Designing a minibinder against a Prevotella pyrophosphokinase

The surface covered by the binder was made of two helices and adjoining loops, where a tryptophan and several aliphatic side chains lay among polar and charged residues. It belonged to Prevotella 2-amino-4-hydroxy-6-hydroxymethyldihydropteridine pyrophosphokinase, an enzyme of folate synthesis.

Target sequence: MVMHQVILSLGANYQAEKNLPEAQKSLGQILFSPHYTDAIWTEPIASKRTDLYLNQLVKAQTELDFEALIKAIKEIEIWHGRTPEEREQGIVRIDIDVLEFDGVHHHQRDWERPYVKDLLPQL

Starting 77-residue binder: MSEEENLTPEEIKERIRRIKRRIRRLKIILFFKKIAGRRINEGGPRYNRLAHPYIRVLGQKLLLEQRLRRLEKRLAQ

The two are predicted to dock like this:
Amino acid sequence: MVMHQVILSLGANYQAEKNLPEAQKSLGQILFSPHYTDAIWTEPIASKRTDLYLNQLVKAQTELDFEALIKAIKEIEIWHGRTPEEREQGIVRIDIDVLEFDGVHHHQRDWERPYVKDLLPQL
Amino acid sequence: MSEEENLTPEEIKERIRRIKRRIRRLKIILFFKKIAGRRINEGGPRYNRLAHPYIRVLGQKLLLEQRLRRLEKRLAQ
Repeated sequence: MVMHQVILSLGANYQAEKNLPEAQKSLGQILFSPHYTDAIWTEPIASKRTDLYLNQLVKAQTELDFEALIKAIKEIEIWHGRTPEEREQGIVRIDIDVLEFDGVHHHQRDWERPYVKDLLPQL
Repeated sequence: MSEEENLTPEEIKERIRRIKRRIRRLKIILFFKKIAGRRINEGGPRYNRLAHPYIRVLGQKLLLEQRLRRLEKRLAQ
């Protein structure tokens, strides 16, 4: 049995104080021993909307390989209301990204964002 | 894991067949859970109590699918 170490980011700019906890519960079905940082409000980047984002990181373990984890994350986003129409309007009920998988960085531009730098020490 | 490393090609084929059967059963379960979720979401809810059981079963199927990919790769060697 192989357990993978992962760091994920969560973000939402619509009903975020409801949507982040619900996404956390869904992630709990596929993650082991999750450690969530504080969630912090940040200003949007390149968004059509001016709504603040609520951002959070989680460090955890999973049995899923990278391909399977990406598939599971996409399904979680769909169940929690990710529609093309809302995305075009800049509404983000939940975005979940893999920042690190077994020590390998993903979404490298996100690693440079202030909120990631601020929250990483809590992991 | 050690047992899996020492499998003969015929044993790998048998394991693949068993895993495929399990995946088929999980696909059926997921299909009905998704239908049930649509009916609960018809009025527009984004979060519902069926999401967590759905994701749990999906995780199980995905794990089996990754095991299947590993076995199929070994058989092709």

The binder's second helix ran from target Trp79, past Gln29 and Ala72, to the target loop of Glu63, Leu64 and Asp65. Salt bridges joined binder Lys34 to target Glu75 and binder Arg69 to target Asp65. All structures and binding effects were computed rather than measured, and could be mistaken.

1. The first trial combined Gly59Lys and Leu62Lys. Binder Gly59 had grazed target Ile30 and Leu64, while Leu62 had rested on target Ala68, Lys71 and Ala72. The variant was predicted to perform far worse than the starting design and was discarded. No reliable bound arrangement emerged. Lysine may have crowded position 59 or brought an unwelcome positive charge near target Lys71.

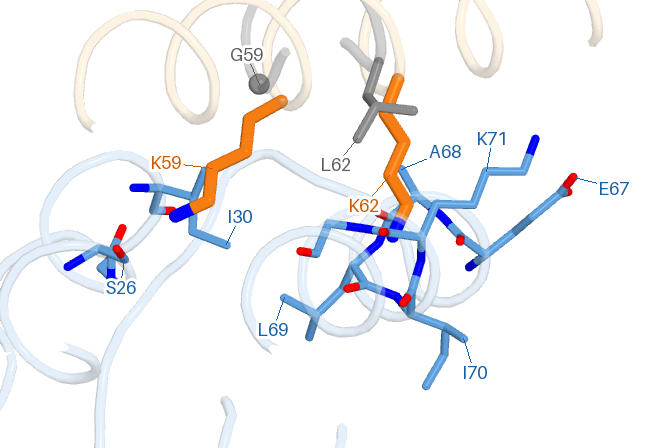
Gly59Lys and Leu62Lys laid onto the earlier pose near target Ile30, Ala68, Lys71 and Ala72, with old side chains gray, new ones orange and target residues blue. These views use one predicted model apiece and draw its polar contacts as dashes; the text counts only contacts that most of the models share.

2. Glu3Pro and His52Asn replaced a loop residue without lasting target contact and a histidine lying against target Lys25, Ser26 and Gln29. With both in place, the binder was predicted to bind more tightly, and it became the best design so far. Asn52 stayed against Lys25 and Gln29 and hydrogen-bonded to the side chain and backbone of Ser26. A smaller polar residue may have suited this polar patch, although neither replacement was tested alone.

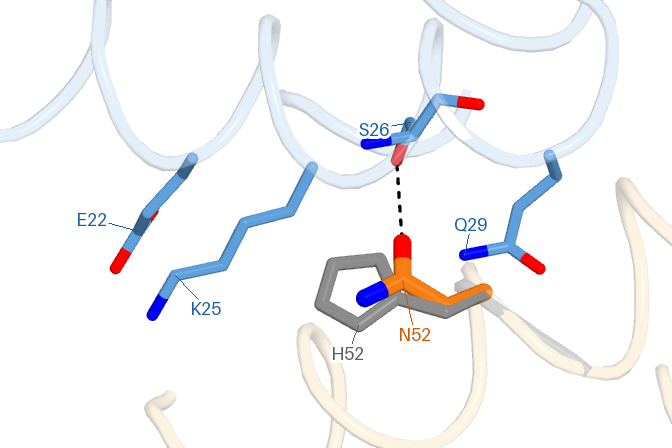
His52Asn beside target Glu22, Lys25, Ser26 and Gln29.

3. Leu62His and Gln66Met altered the leucine on the target's alanines and a glutamine hydrogen-bonded to the backbone of target Glu63 and Asp65. The prediction was a worse binder, and the pair was dropped. His62 no longer reached target Ala72, and Met66 lay against the loop without those hydrogen bonds, having no amide to form them. Either loss could have been responsible.

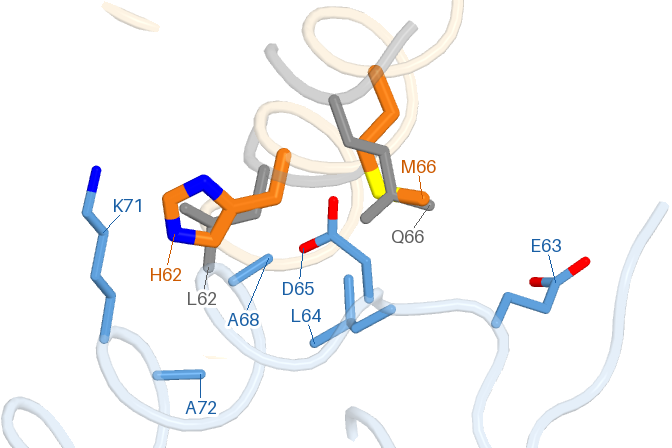
Leu62His and Gln66Met with target Glu63, Asp65, Ala68 and Ala72.

4. Asn52Ser and Leu63Ile changed the partner of target Ser26 and a leucine touching target Glu63 and Leu64. When they entered the best design so far, predicted binding was essentially unchanged, and neither was kept. Ser52 touched only Gln29, and Ile63 only Glu63. The asparagine's hydrogen bonds therefore seemed dispensable, and small size may have mattered more.

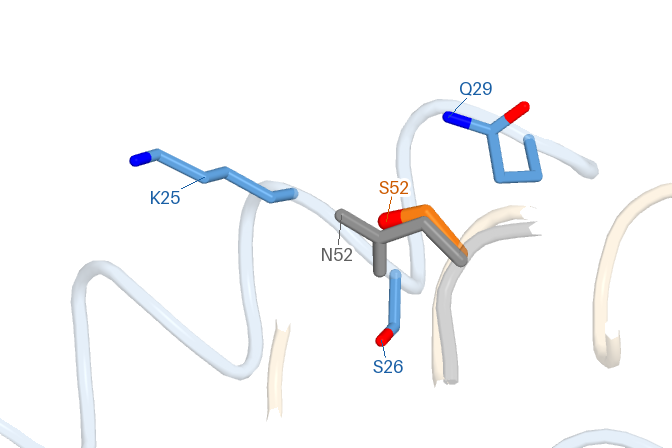
Asn52Ser near target Lys25, Ser26 and Gln29.

5. Asn48Asp and Tyr54Trp replaced an asparagine skimming target Glu22, Trp79 and His80, and a tyrosine resting on Trp79. Together they impaired predicted binding and were rejected. Trp54 touched target Glu75 and Trp79, but Asp48 placed a negative charge near Glu22, and binder Asn52 lost a hydrogen bond to target Ser26. Charge repulsion or the bulkier ring may have unsettled the helix.

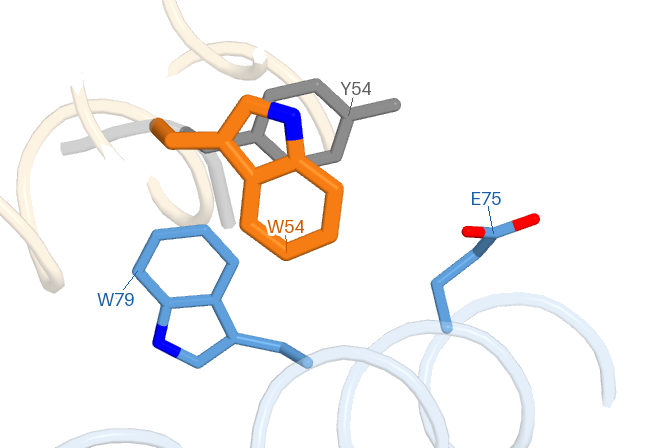
Tyr54Trp with target Glu75 and Trp79.

6. Gly59Met and Leu63Arg enlarged the glycine near target Ile30 and Leu64 and the leucine on target Glu63 and Leu64. Against the target, this variant was computed to perform far worse than the best design so far, and it was abandoned. Yet Met59 nestled against Ile30 and Leu64, and Arg63 formed a salt bridge with Glu63. Elsewhere, binder Asn52 lost a hydrogen bond and binder Ile55 left target Glu75. Taken with trial 1, this suggested that position 59 had little room for a long side chain, though both trials carried a second replacement.

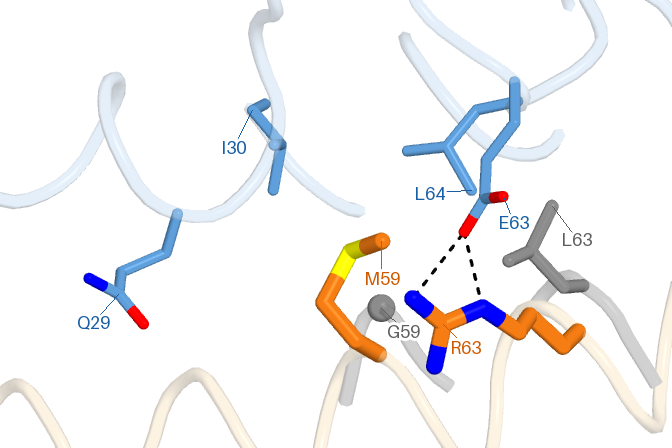
Gly59Met and Leu63Arg beside target Ile30, Glu63 and Leu64.

7. Leu50Asn and Gln66Lys removed a leucine on target Trp79 and the glutamine bonded to the target loop. Once they were made, the binder was predicted to bind more loosely, so both were reversed. Asn50 scarcely reached Trp79, and Lys66 kept only the hydrogen bond to the backbone of target Glu63. Poorer cover of the tryptophan or, as in trial 3, loss of the amide was a plausible cause.

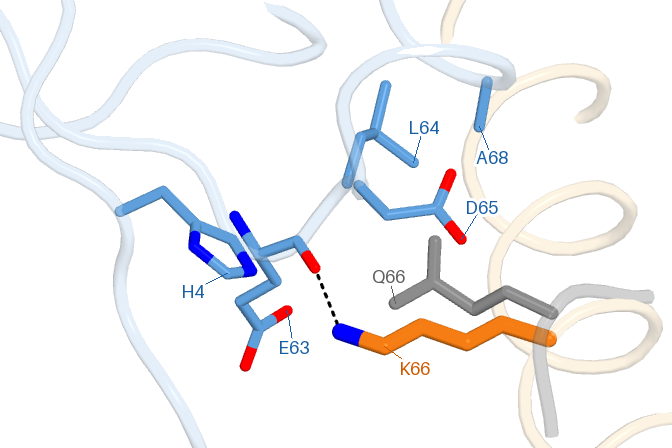
Gln66Lys with target Glu63, Leu64 and Asp65.

8. Ile12Leu and Lys33Tyr fell in the binder's first helix, where Ile12 had no persistent target contact and Lys33 just brushed target Trp79. The prediction was a better binder, and both were carried forward. Neither new residue engaged the target more closely, although binder Asn48 took over from binder Tyr47 against Trp79. The contacts did not explain the gain.

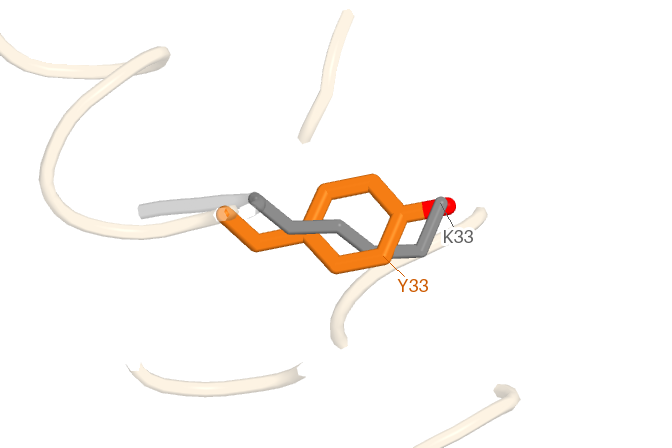
Lys33Tyr, with no target residue near enough to draw.

9. Arg46Ile and Asn48Ala came next. Binder Arg46 had paired with target Glu86 while lying against the like-charged target Arg93, and Asn48 had touched target Trp79. With these replacements, modelled binding stayed about the same, and they were not retained. Ile46 made no lasting contact, and Ala48 only grazed Trp79 and His80 of the target. Losing an attraction and a repulsion together may have balanced out.

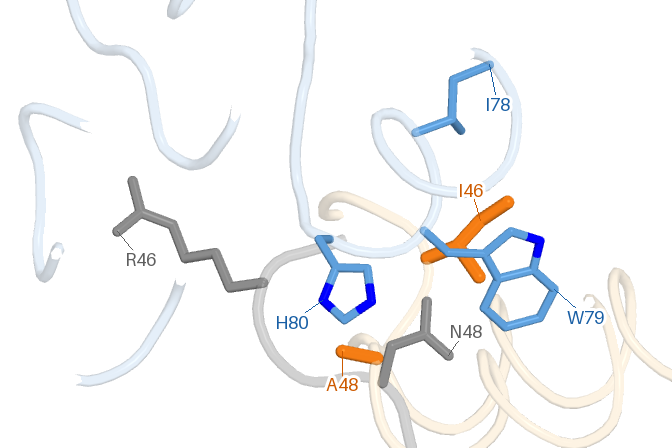
Arg46Ile and Asn48Ala near target Ile78, Trp79 and His80, with the old binder laid onto the new pose.

10. Ile55His and Leu63Ile replaced an isoleucine on target Gln29, Glu75 and Ile76 and the leucine on target Glu63 and Leu64. They had no appreciable effect on predicted binding and were set aside. His55 left Glu75 but reached target Trp79 and hydrogen-bonded to target Ser26, while Ile63 kept the leucine's contacts. Binder Asn52 lost its bond to the Ser26 backbone, so one polar contact may simply have replaced another.

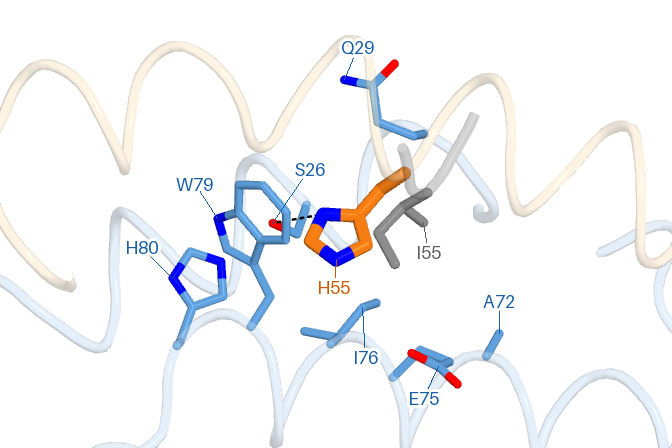
Ile55His among target Ser26, Gln29, Ile76 and Trp79.

11. Pro45Ala and Arg67Ala removed a proline touching target Thr83 and an arginine with no regular target partner. The variant was predicted to perform on par with the best design so far, which stood. Neither alanine held a target contact, suggesting that the one with Thr83 had contributed little.

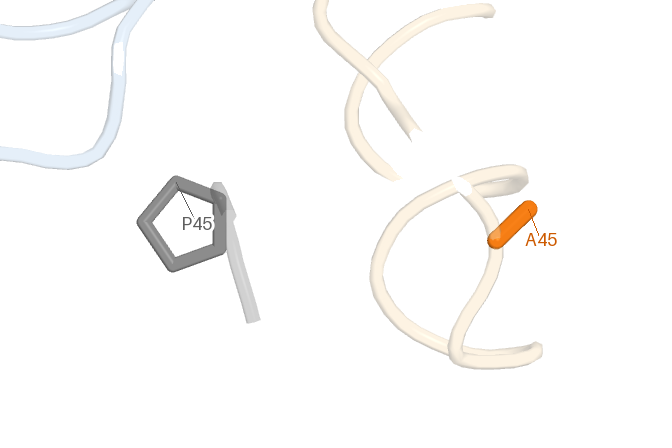
Pro45Ala, with the old binder laid onto the new pose and no target residue near enough to draw.

12. Tyr54Phe and Arg56Glu changed the tyrosine, by then against target Glu75 and Trp79, and an arginine hydrogen-bonded to target Gln29. The resulting binder was expected to bind more loosely and was discarded. Phe54 retained only Trp79, and Glu56 hardly met Gln29. The missing hydroxyl, the lost hydrogen bond or the charge reversal could each have contributed.

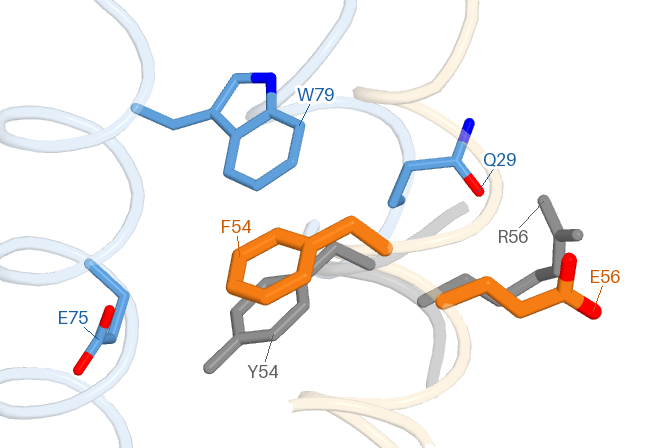
Tyr54Phe and Arg56Glu with target Gln29, Glu75 and Trp79.

13. Glu42Phe and Pro53Ser replaced residues in the binder's loop and second helix, neither in steady contact with the target. The computed result was a better binder, which became the best design so far. Phe42 settled against target His80, Gly81 and Arg93, while binder Tyr47 gained a hydrogen bond to the backbone of target Trp79. The aromatic ring probably extended the interface. Ser53 stayed clear of the target, but removing a proline may also have steadied the helix.

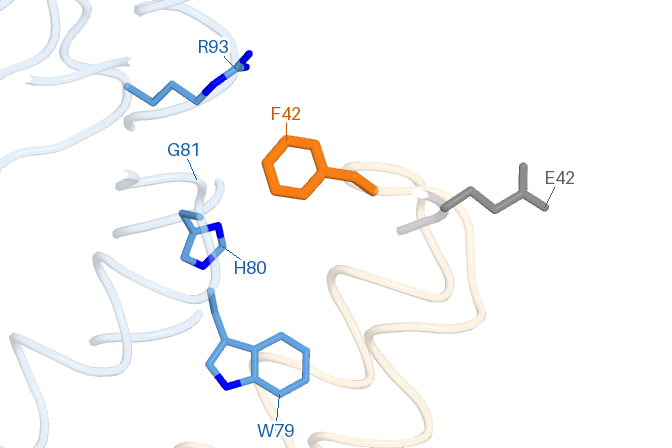
Glu42Phe near target His80, Gly81 and Arg93, with the old binder laid onto the new pose.

14. Gly43Asn and Ala51Val enlarged a loop glycine skirting target Lys18 and an alanine on target Trp79. When they were introduced, predicted binding was left much as before, and neither was adopted. Asn43 made a backbone hydrogen bond to Lys18, and Val51 reached target His80 as well as Trp79. These added contacts apparently brought little net benefit.

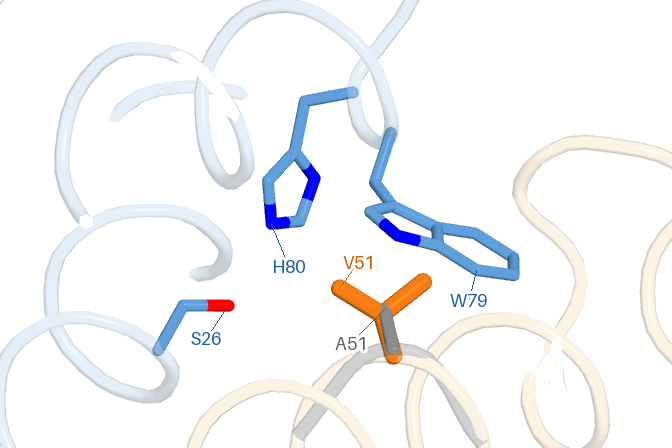
Ala51Val beside target Ser26, Trp79 and His80.

15. Ala51Pro and Glu72Lys changed the same alanine and a binder glutamate without lasting target contact. They severely impaired predicted binding and were rejected. Pro51 still touched target Trp79, but binder Lys34 lost its salt bridge, and binder Phe42 left target His80 and Arg93. Proline cannot donate a backbone hydrogen bond and may have distorted the helix where valine had been tolerated, though the charge reversal could also have mattered.

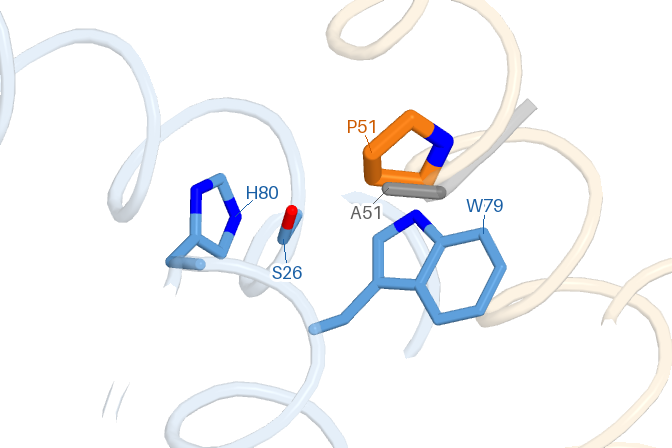
Ala51Pro beside target Ser26, Trp79 and His80.

16. Leu50Val and Leu63Val shortened the leucines on target Trp79 and Glu63, respectively. The variant was modelled to perform on par with the best design so far and was not kept. Each valine preserved its contact, so a smaller hydrophobic side chain appeared sufficient.

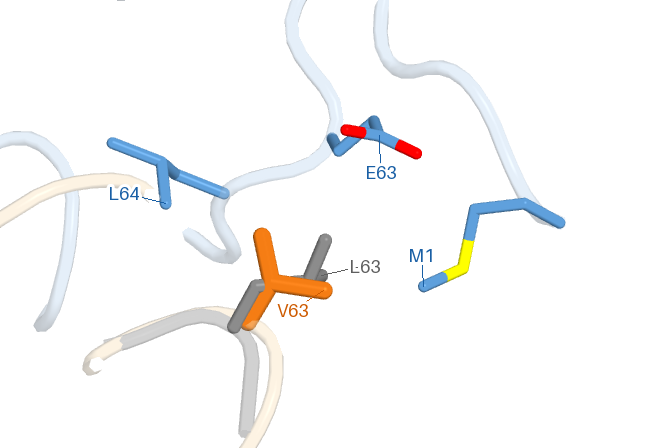
Leu63Val near target Met1, Glu63 and Leu64.

17. Ala36Ile, at a position with no stable target contact, accompanied Leu50Val at the leucine on target Trp79. With both in place, the binder was predicted to bind as before, and neither was retained. Ile36 stayed off the interface and Val50 again met Trp79, which probably explained the lack of change.

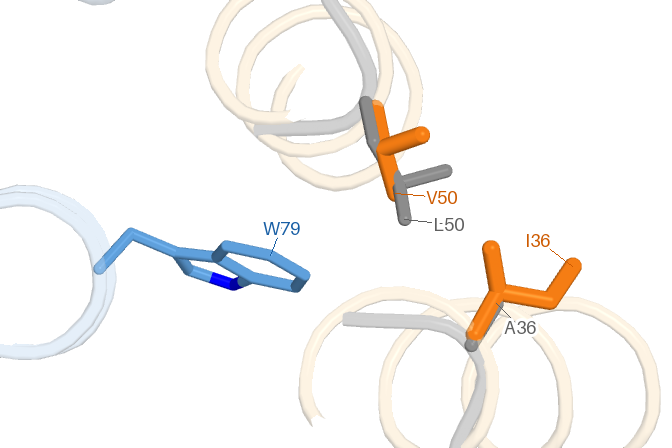
Leu50Val and Ala36Ile with target Trp79.

The best design overall came from trial 13 and carried Glu3Pro, Ile12Leu, Lys33Tyr, Glu42Phe, His52Asn and Pro53Ser. It was predicted to bind far better than the starting design, with a confidently modelled interface.

Final sequence: MSPEENLTPEELKERIRRIKRRIRRLKIILFFYKIAGRRINFGGPRYNRLANSYIRVLGQKLLLEQRLRRLEKRLAQ

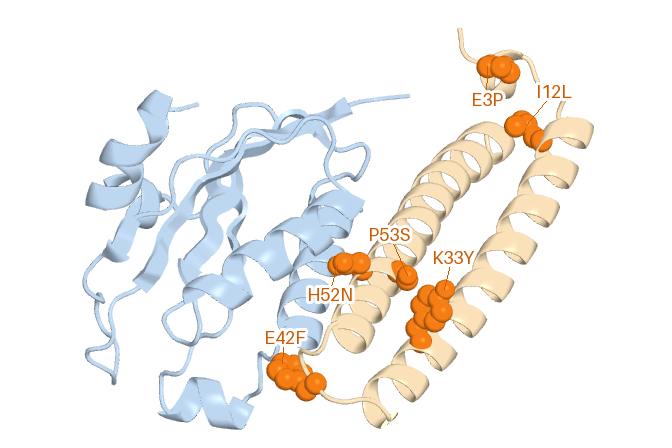
The whole final complex, with the target pale blue, the binder pale orange and side chains that differ from the start as orange spheres.

The predictions favored a binder that surrounded target Trp79 with Tyr47, Tyr54, leucine or valine at position 50 and alanine or valine at 51, and that reached target His80, Gly81 and Arg93 with Phe42. Along the helix, they favored a small polar residue at 52, isoleucine or histidine at 55, arginine at 56, glycine at 59, leucine at 62, an aliphatic residue at 63 and glutamine at 66 to bond with the target backbone. Binder Lys34, Leu58 and Arg69 also carried the interface but were never varied. With the caution that every replacement was tested in a pair, the predictions disfavored long side chains at 59, proline at 51, lysine or histidine at 62, asparagine at 50, acidic residues at 48 or 56, and loss of Tyr54 or Gln66.